Substitutions in a nanobody against a DUF2118 domain-containing protein

The starting design is a 124-residue nanobody (VHH) that rests all three of its CDR loops on a DUF2118 domain-containing protein from Thermoprotei. All structures and binding effects described here are computed, and none has been measured. Numbering is sequential along each chain, without an antibody scheme.

Target sequence: MVLRMSETNPYNYPQIYVEEDKDKIDPGSKVIFEKNDRTFCLVKYDREEVFKGNVVKRLFASKPYETAYEEIVDLEKAEITKSFIVYAPKRKTYILVEKGSNVQLLDIVGLKIFLAIEEGDRVKEGDIIGYQVTGKFEVRNIISNGEGVVAYIGTVFEEIQHYIVVLVGEENVREINVTEC

Starting design: QVQLQESGGGLVQAGGSLRLSCAASGRTSSIRSIGWFRQAPGKEREFVATVYWTNGYPVYADFVKGRFTLSRDNAKNMVYLQMNSLKPEDTAVYYCGASLPGLGPGLPDKYSYWGQGTQVTVSS

Structure prediction before any mutation:
Amino acid sequence: MVLRMSETNPYNYPQIYVEEDKDKIDPGSKVIFEKNDRTFCLVKYDREEVFKGNVVKRLFASKPYETAYEEIVDLEKAEITKSFIVYAPKRKTYILVEKGSNVQLLDIVGLKIFLAIEEGDRVKEGDIIGYQVTGKFEVRNIISNGEGVVAYIGTVFEEIQHYIVVLVGEENVREINVTEC
Amino acid sequence: QVQLQESGGGLVQAGGSLRLSCAASGRTSSIRSIGWFRQAPGKEREFVATVYWTNGYPVYADFVKGRFTLSRDNAKNMVYLQMNSLKPEDTAVYYCGASLPGLGPGLPDKYSYWGQGTQVTVSS
């Protein structure tokens, strides 16, 4: 019964939607579109249906979660390059972050990493954000050297585990309501 | 702005040891990694070792593995480079640098802040 619910519920996992041009979105993929009245709709993309009877302000296309940092953040400037929406499963909320926002980036790198944070969590300097296992099987705390709201957790595919945690100041995080339309 | 200050350099005989320190101050929350580079006269700045700042994972250049060890003390914003079994070819000015990008930790152009350097001289 518990396993059945978790296996079928897509809202147990983080999701990311990145602002994109209508011509670059695959038909049938999941998108969130923003209407002129500031409401947000989640649909399977059908260009004719989305624009039929709607004034569409922006489109946010579903992207593979783990590597979305490649599209949304300039790692050198620590700046958001495309607006995006993340679904935070812990809080069951959608978070909008706008292009041009400055962020703090944490690299968490190691052989065995266990993160203790999720999207939507508020983090202060000094908080425990994860655990690492050493070669001697010792567990060591990973301590945040940054602060903000966890907007996104990316994965760099390498020989070792490497997470990029994107922290955004509270003033640059907007909780939004997204309905299935 | 991040400020970096190296210390611990000096003259040592071949086979000896030195411990270099790098003190970081300023906006240290923006640091992604702190690395050590070295420059011998007439040569370009060469990667030695770096540590990812948040959780302390080290990366070493091939030529120094087994002889040099990085460690850090986040409470003091310090990075240490323990250099053992020193050779005359290790003679150089050693610089610590702070990286903001987090990727490419062996590339000097990925480091935005540098210390003034500390001289290490290994006599035969």
């Amino acid at each position: 019964m518990v396993l059945r619910m978790s296996e079928t519920n897509p809202y147990n996992y983080p999701q990311i939607y990145v602002e994109e041009d209508k011509d670059k979105i695959d038909p049938g993929s999941k998108v969130i579109f923003e209407k002129n009245d500031r409401t947000f709709c989640l649909v399977k993309y059908d260009r004719e249906e989305v624009f039929k009877g709607n004034v569409v302000k922006r489109l946010f296309a579903s992207k593979p979660y783990e590597t979305a940092y490649e599209e949304i953040v300039d790692l050198e400037k620590a700046e958001i390059t495309k607006s995006f929406i993340v679904y935070a499963p812990k809080r069951k909320t959608y978070i909008l972050v706008e292009k041009g926002s400055n962020v703090q980036l944490l690299d968490i790198v190691g052989l065995k990493i266990f993160l203790a944070i999720e999207e939507g969590d508020r983090v202060k300097e000094g908080d425990i954000i994860g655990y690492q296992v050493t070669g001697k099987f010792e567990v060591r705390n990973i301590i945040s050297n940054g602060e903000g709201v966890v907007a996104y957790i990316g994965t760099v595919f390498e020989e070792i585990q490497h997470y990029i945690v994107v922290l955004v100041g509270e003033e640059n995080v907007r909780e939004i309501n997204v309905t299935e339309c | 702005q991040v400020q970096l200050q190296e210390s611990g350099g000096g003259l040592v005989q071949a086979g000896g040891s030195l411990r270099l320190s790098c003190a970081a101050s300023g906006r240290t929350s923006s640091i992604r990694s702190i690395g050590w580079f070295r420059q011998a006269p007439g040569k370009e700045r060469e990667f030695v070792a770096t540590v990812y700042w948040t959780n302390g994972y080290p990366v070493y250049a091939d030529f120094v593995k087994g002889r040099f060890t990085l460690s850090r003390d986040n409470a003091k914003n310090m990075v240490y480079l323990q250099m053992n079994s020193l050779k005359p070819e290790d003679t150089a000015v050693y610089y610590c640098g702070a990286s903001l990008p987090g990727l490419g930790p062996g590339l000097p152009d990925k480091y935005s802040y540098w210390g003034q350097g500390t001289q290490v001289t290994v006599s035969s």

In CDR1, the binder's R32 lies against target L105 and forms a salt bridge with D107. CDR2 covers a largely strand-built surface: binder Y52 touches target D107, V109 and H162, and binder Y57 touches V109, G110 and I160. Between them, T54 hydrogen-bonds to target N145, while N55 sits against target I108 and I142 and hydrogen-bonds to Q132 and the V109 backbone. CDR3 meets a target loop, with binder P101 against E76, L103 against L75, and K110 in a salt bridge with E76. Each round alters the parent, meaning the best design so far, and is compared with it.

Round 1 changes G to E at position 102 in CDR3, and computed binding goes down sharply. The glycine only grazes target D107 and H162, and the variant has no reliable pose. A carboxylate near D107 may be repelled, or the loop may need glycine's small size and flexibility.

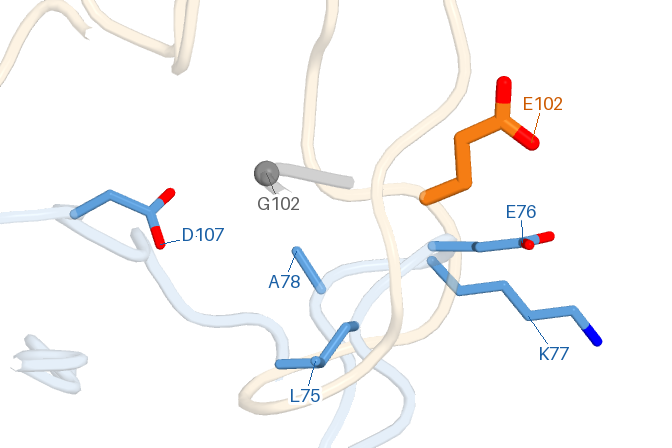
G to E at position 102, overlaid on the parent's pose near target E76 and D107, with the old side chain gray, the new one orange and target residues blue. Each close-up shows one of several predicted models, with close polar atoms joined by dashes; a bond that most other predictions lack is treated as absent in the text.

Round 2 substitutes Y to W at position 52 in CDR2. Computed binding goes far down. Tyrosine fits against target D107, V109 and H162, whereas the tryptophan variant cannot be placed with confidence. Aromatic character alone is apparently insufficient, perhaps because the site is particular about ring shape.

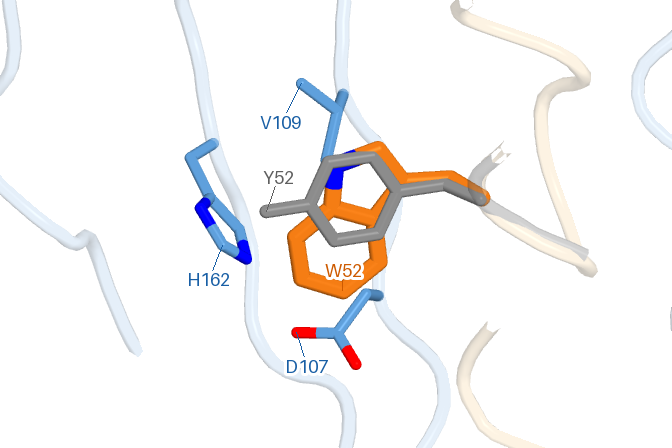
Y to W at position 52, overlaid on the parent's pose with target D107, V109 and H162.

With R to K at position 32 in round 3, computed binding goes down steeply, and no dependable pose remains. Lysine keeps the positive charge but lacks arginine's reach and flat guanidinium group, which probably help it pair with target D107 while lying along L105.

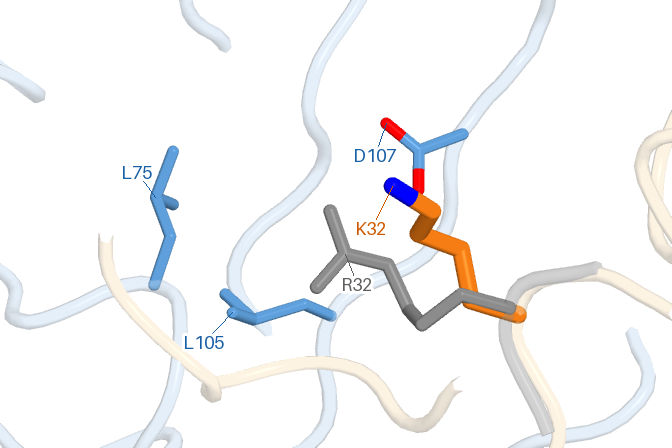
R to K at position 32, overlaid on the parent's pose with target L75, L105 and D107.

Round 4 combines R to H at position 32 with N to H at position 55, and computed binding goes down greatly. The pose is unresolved. A short, mostly neutral histidine is unlikely to replace the salt bridge to target D107, or to copy asparagine's hydrogen bonds to V109 and Q132. Either substitution could be responsible.

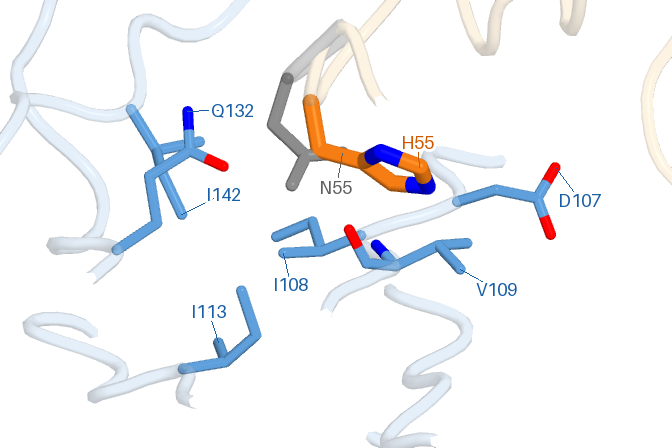
N to H at position 55, overlaid on the parent's pose with target I108, V109, Q132 and I142.

Round 5 brings D to N at position 109 and K to F at position 110, both in CDR3. Computed binding goes down by a wide margin, and the placement is uncertain. Binder D109 has no stable contact to lose, while phenylalanine cannot keep the lysine's salt bridge to target E76, although that loss need not be the cause.

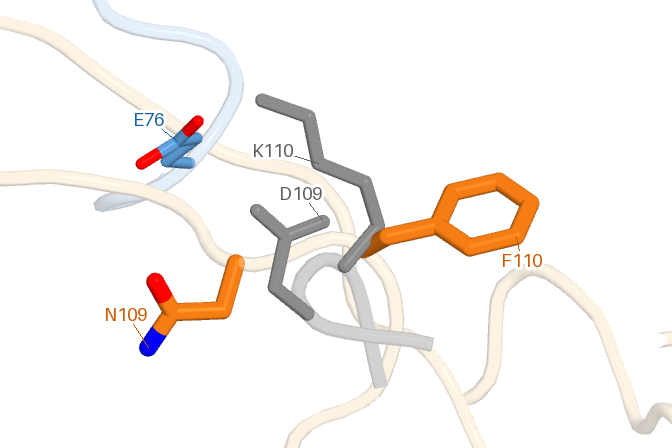
K to F at position 110 and D to N at position 109, overlaid on the parent's pose near target E76.

In round 6, S to N at position 29 in CDR1 accompanies G to R at position 102, and computed binding goes down. The serine only brushes target Q104 and N145, whereas the asparagine makes a backbone hydrogen bond to Q104. The arginine skims target H162 and forms no salt bridge with D107. These contacts do not explain the decline.

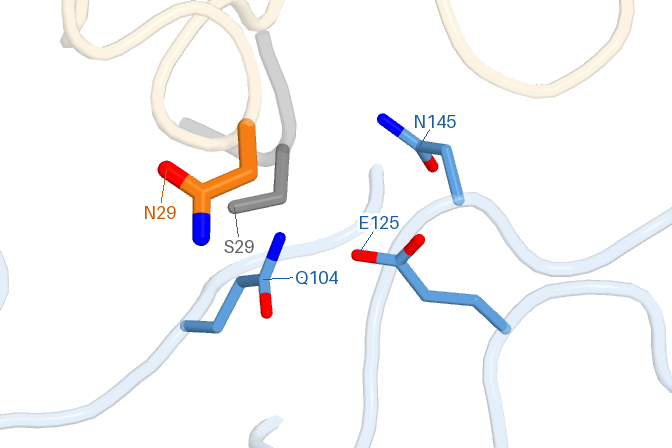
S to N at position 29, with target Q104, E125 and N145.

Round 7 pairs S to D at position 29 with R to G at position 32. Computed binding goes down heavily, without a credible pose. Glycine removes the side chain that engages target L105 and D107, and aspartate adds negative charge near target E125, so both may contribute.

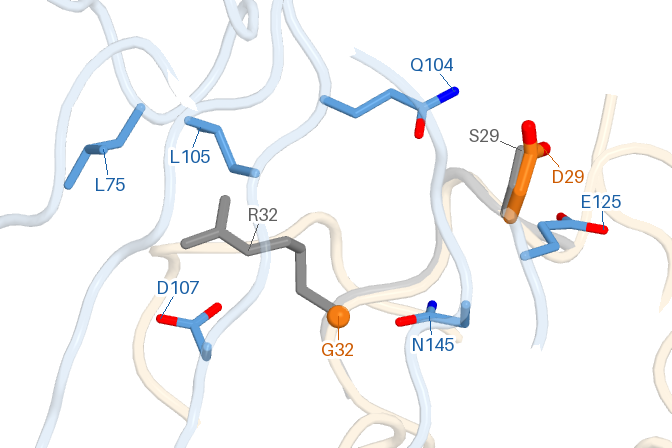
R to G at position 32 and S to D at position 29, overlaid on the parent's pose with target L105, D107 and E125.

After S to P at position 29 in round 8, computed binding goes down. Proline adds a faint touch on target L105 to those on Q104 and N145, but binder L103, over in CDR3, loses its contact with target L75. A stiffer CDR1 may shift how the whole nanobody sits.

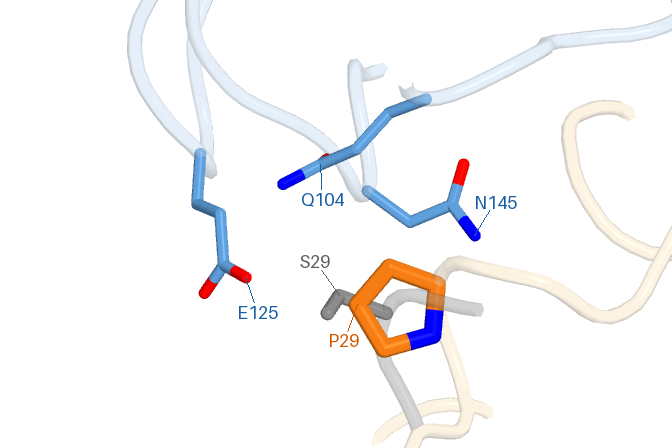
S to P at position 29, with target Q104, E125 and N145.

Round 9 makes L to E at position 100 in CDR3, and computed binding goes far down. Leucine lies at the edge of target L75 and E76, and the variant finds no convincing pose. Repulsion between the new glutamate and E76 is plausible, as is the loss of a well-fitting nonpolar side chain.

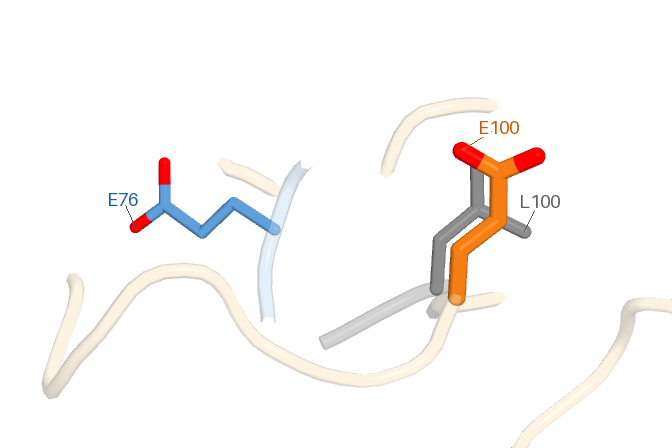
L to E at position 100, overlaid on the parent's pose beside target E76.

Round 10 joins T to S at position 28 in CDR1 with R to L at position 32. Computed binding goes down sharply, leaving the pose in doubt. The threonine hardly reaches target N145. Leucine could suit target L105 but cannot pair with D107, making position 32 the likelier cause, though it is not isolated here.

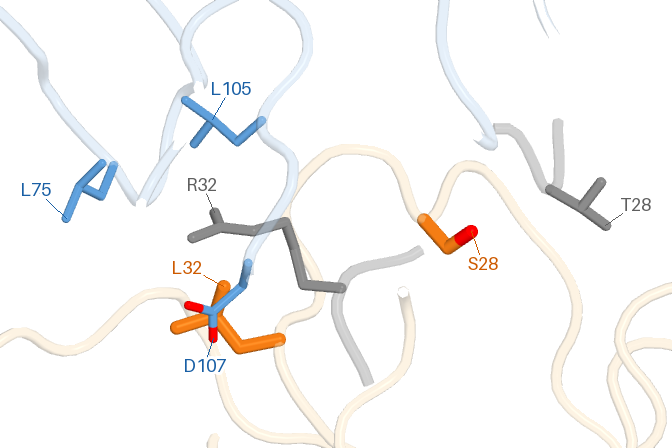
R to L at position 32 and T to S at position 28, with target L75, L105 and D107.

With P to Q at position 101 in round 11, computed binding goes up. Proline rests on target E76, whereas glutamine only lightly touches L75 and E76. The gains lie elsewhere, as binder L100 settles against E76 and binder S112 hydrogen-bonds to it. In exchange, binder Y52 leaves target D107, and binder N55 loses its contact with I108 and its backbone hydrogen bond to Q132. Removing the rigid proline may let CDR3 fit better around E76. This variant becomes the parent.

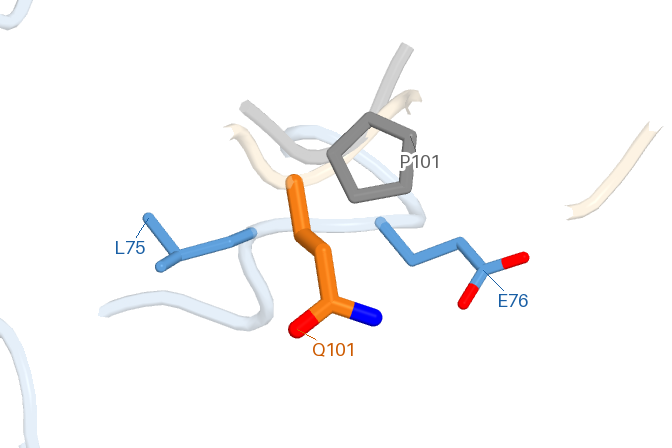
P to Q at position 101, with target L75 and E76.

Round 12 changes K to S at position 110. Computed binding goes down steeply, and no pose is trustworthy. In this parent the lysine no longer holds a steady target contact, so contacts offer no explanation. It may support the CDR3 conformation or supply useful positive charge near an acidic surface.

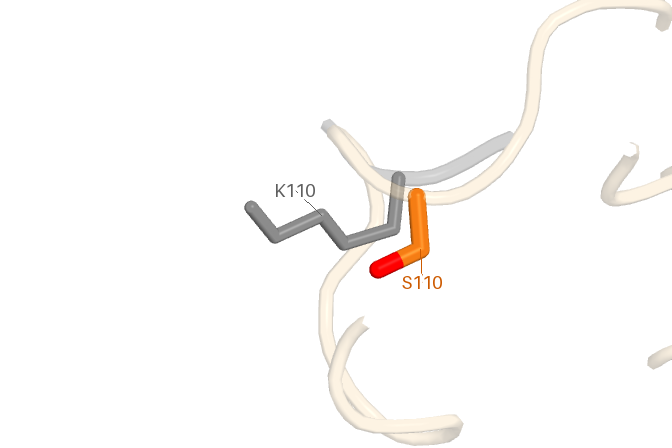
K to S at position 110, overlaid on the parent's pose, with no target residue near enough to draw.

In round 13, Y to V at position 52 comes with N to F at position 55, and computed binding goes down greatly. The variant cannot be positioned reliably. Valine probably cannot span target V109 and H162 as tyrosine does, and the phenylalanine side chain cannot hydrogen-bond to Q132 or the V109 backbone. Their effects cannot be separated.

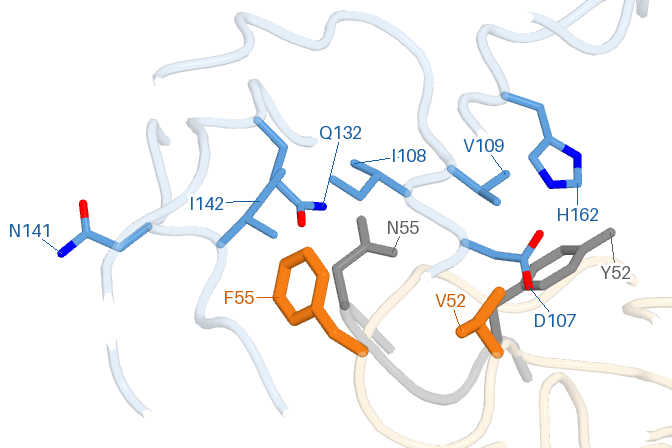
N to F at position 55 and Y to V at position 52, overlaid on the parent's pose with target V109, Q132, I142 and H162.

Round 14 substitutes N to K at position 55, and computed binding goes far down, with no settled pose. Asparagine's compact amide can both donate and accept hydrogen bonds, which suits target Q132 and the V109 backbone. Like histidine and phenylalanine, lysine is larger and probably fits poorly beside target I142.

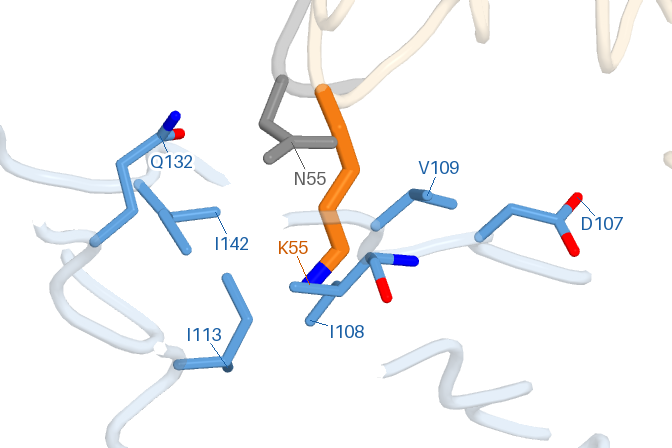
N to K at position 55, overlaid on the parent's pose with target V109, Q132 and I142.

Round 15 combines L to S at position 107 with D to N at position 109, both in CDR3. Computed binding goes up. Neither position touches the target steadily before or after, so the gain is not explained by contacts. A change in loop shape or the removal of a negative charge may help, but neither substitution can be credited alone. Both are carried into the new parent.

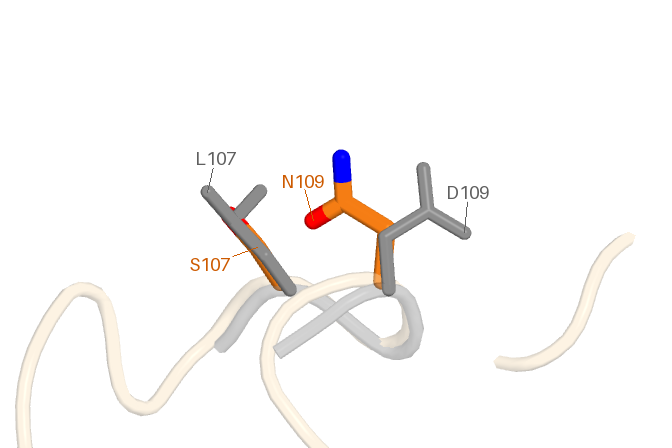
L to S at position 107 and D to N at position 109, with no target residue near enough to draw.

When round 16 introduces L to Y at position 100, computed binding goes down. Both side chains lie against target E76, so the contact survives. Leucine's size and branched shape may simply fit this spot better.

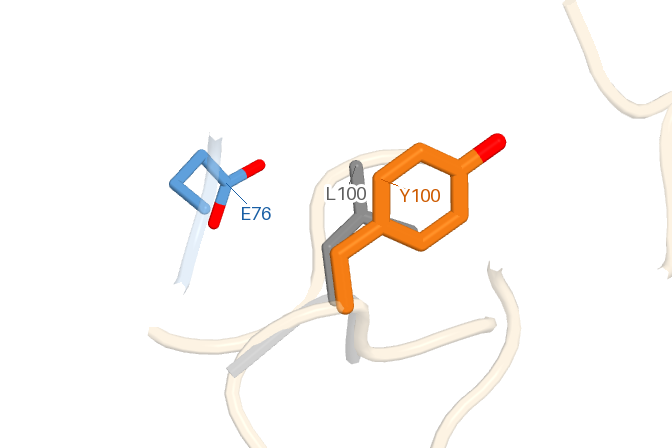
L to Y at position 100, with target E76.

Round 17 pairs L to A at position 100 with G to R at position 102, and computed binding goes down heavily. No confident placement emerges. Alanine removes most of the side chain that meets target E76, while arginine adds bulk near D107 and H162. Either or both could be at fault.

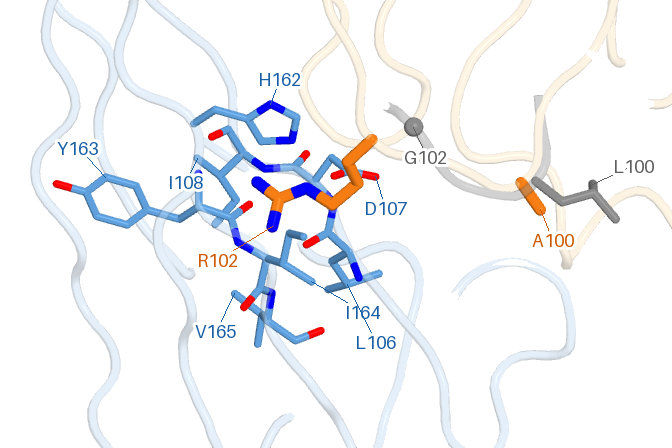
G to R at position 102 and L to A at position 100, overlaid on the parent's pose with target D107, H162 and I164.

The best design is that of round 15, carrying P to Q at position 101, L to S at position 107 and D to N at position 109. Its computed binding is far above the start's, and its interface is predicted with confidence. In this model, binder Q101 lies against target L75 and hydrogen-bonds to E76, and binder L103 touches both L75 and V156.

Final design: QVQLQESGGGLVQAGGSLRLSCAASGRTSSIRSIGWFRQAPGKEREFVATVYWTNGYPVYADFVKGRFTLSRDNAKNMVYLQMNSLKPEDTAVYYCGASLQGLGPGSPNKYSYWGQGTQVTVSS

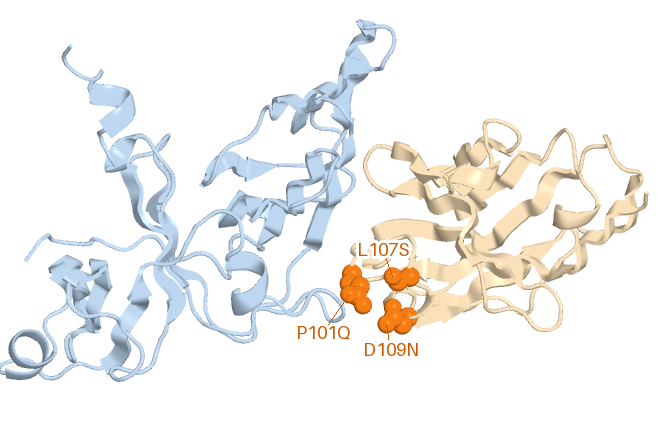
The final complex, with the target pale blue, the binder pale orange and the side chains that differ from the start as orange spheres.

The predictions favor a binder with arginine at position 32 for target L105 and D107, tyrosine at 52 for V109 and H162, and a small amide at 55 for Q132 and the V109 backbone. Binder T54, Y57 and L103 also carry the interface, though no round varies them. Around target L75 and E76, the predictions favor leucine at binder position 100, glutamine rather than proline at 101, and a hydrogen bond from S112. Away from direct contact, they favor keeping K110 and taking S107 and N109 together. They argue against glutamate at 100 or 102 near the target's acidic residues, proline at 29, replacing the glycine at 102, and even seemingly conservative substitutions at 32 and 52.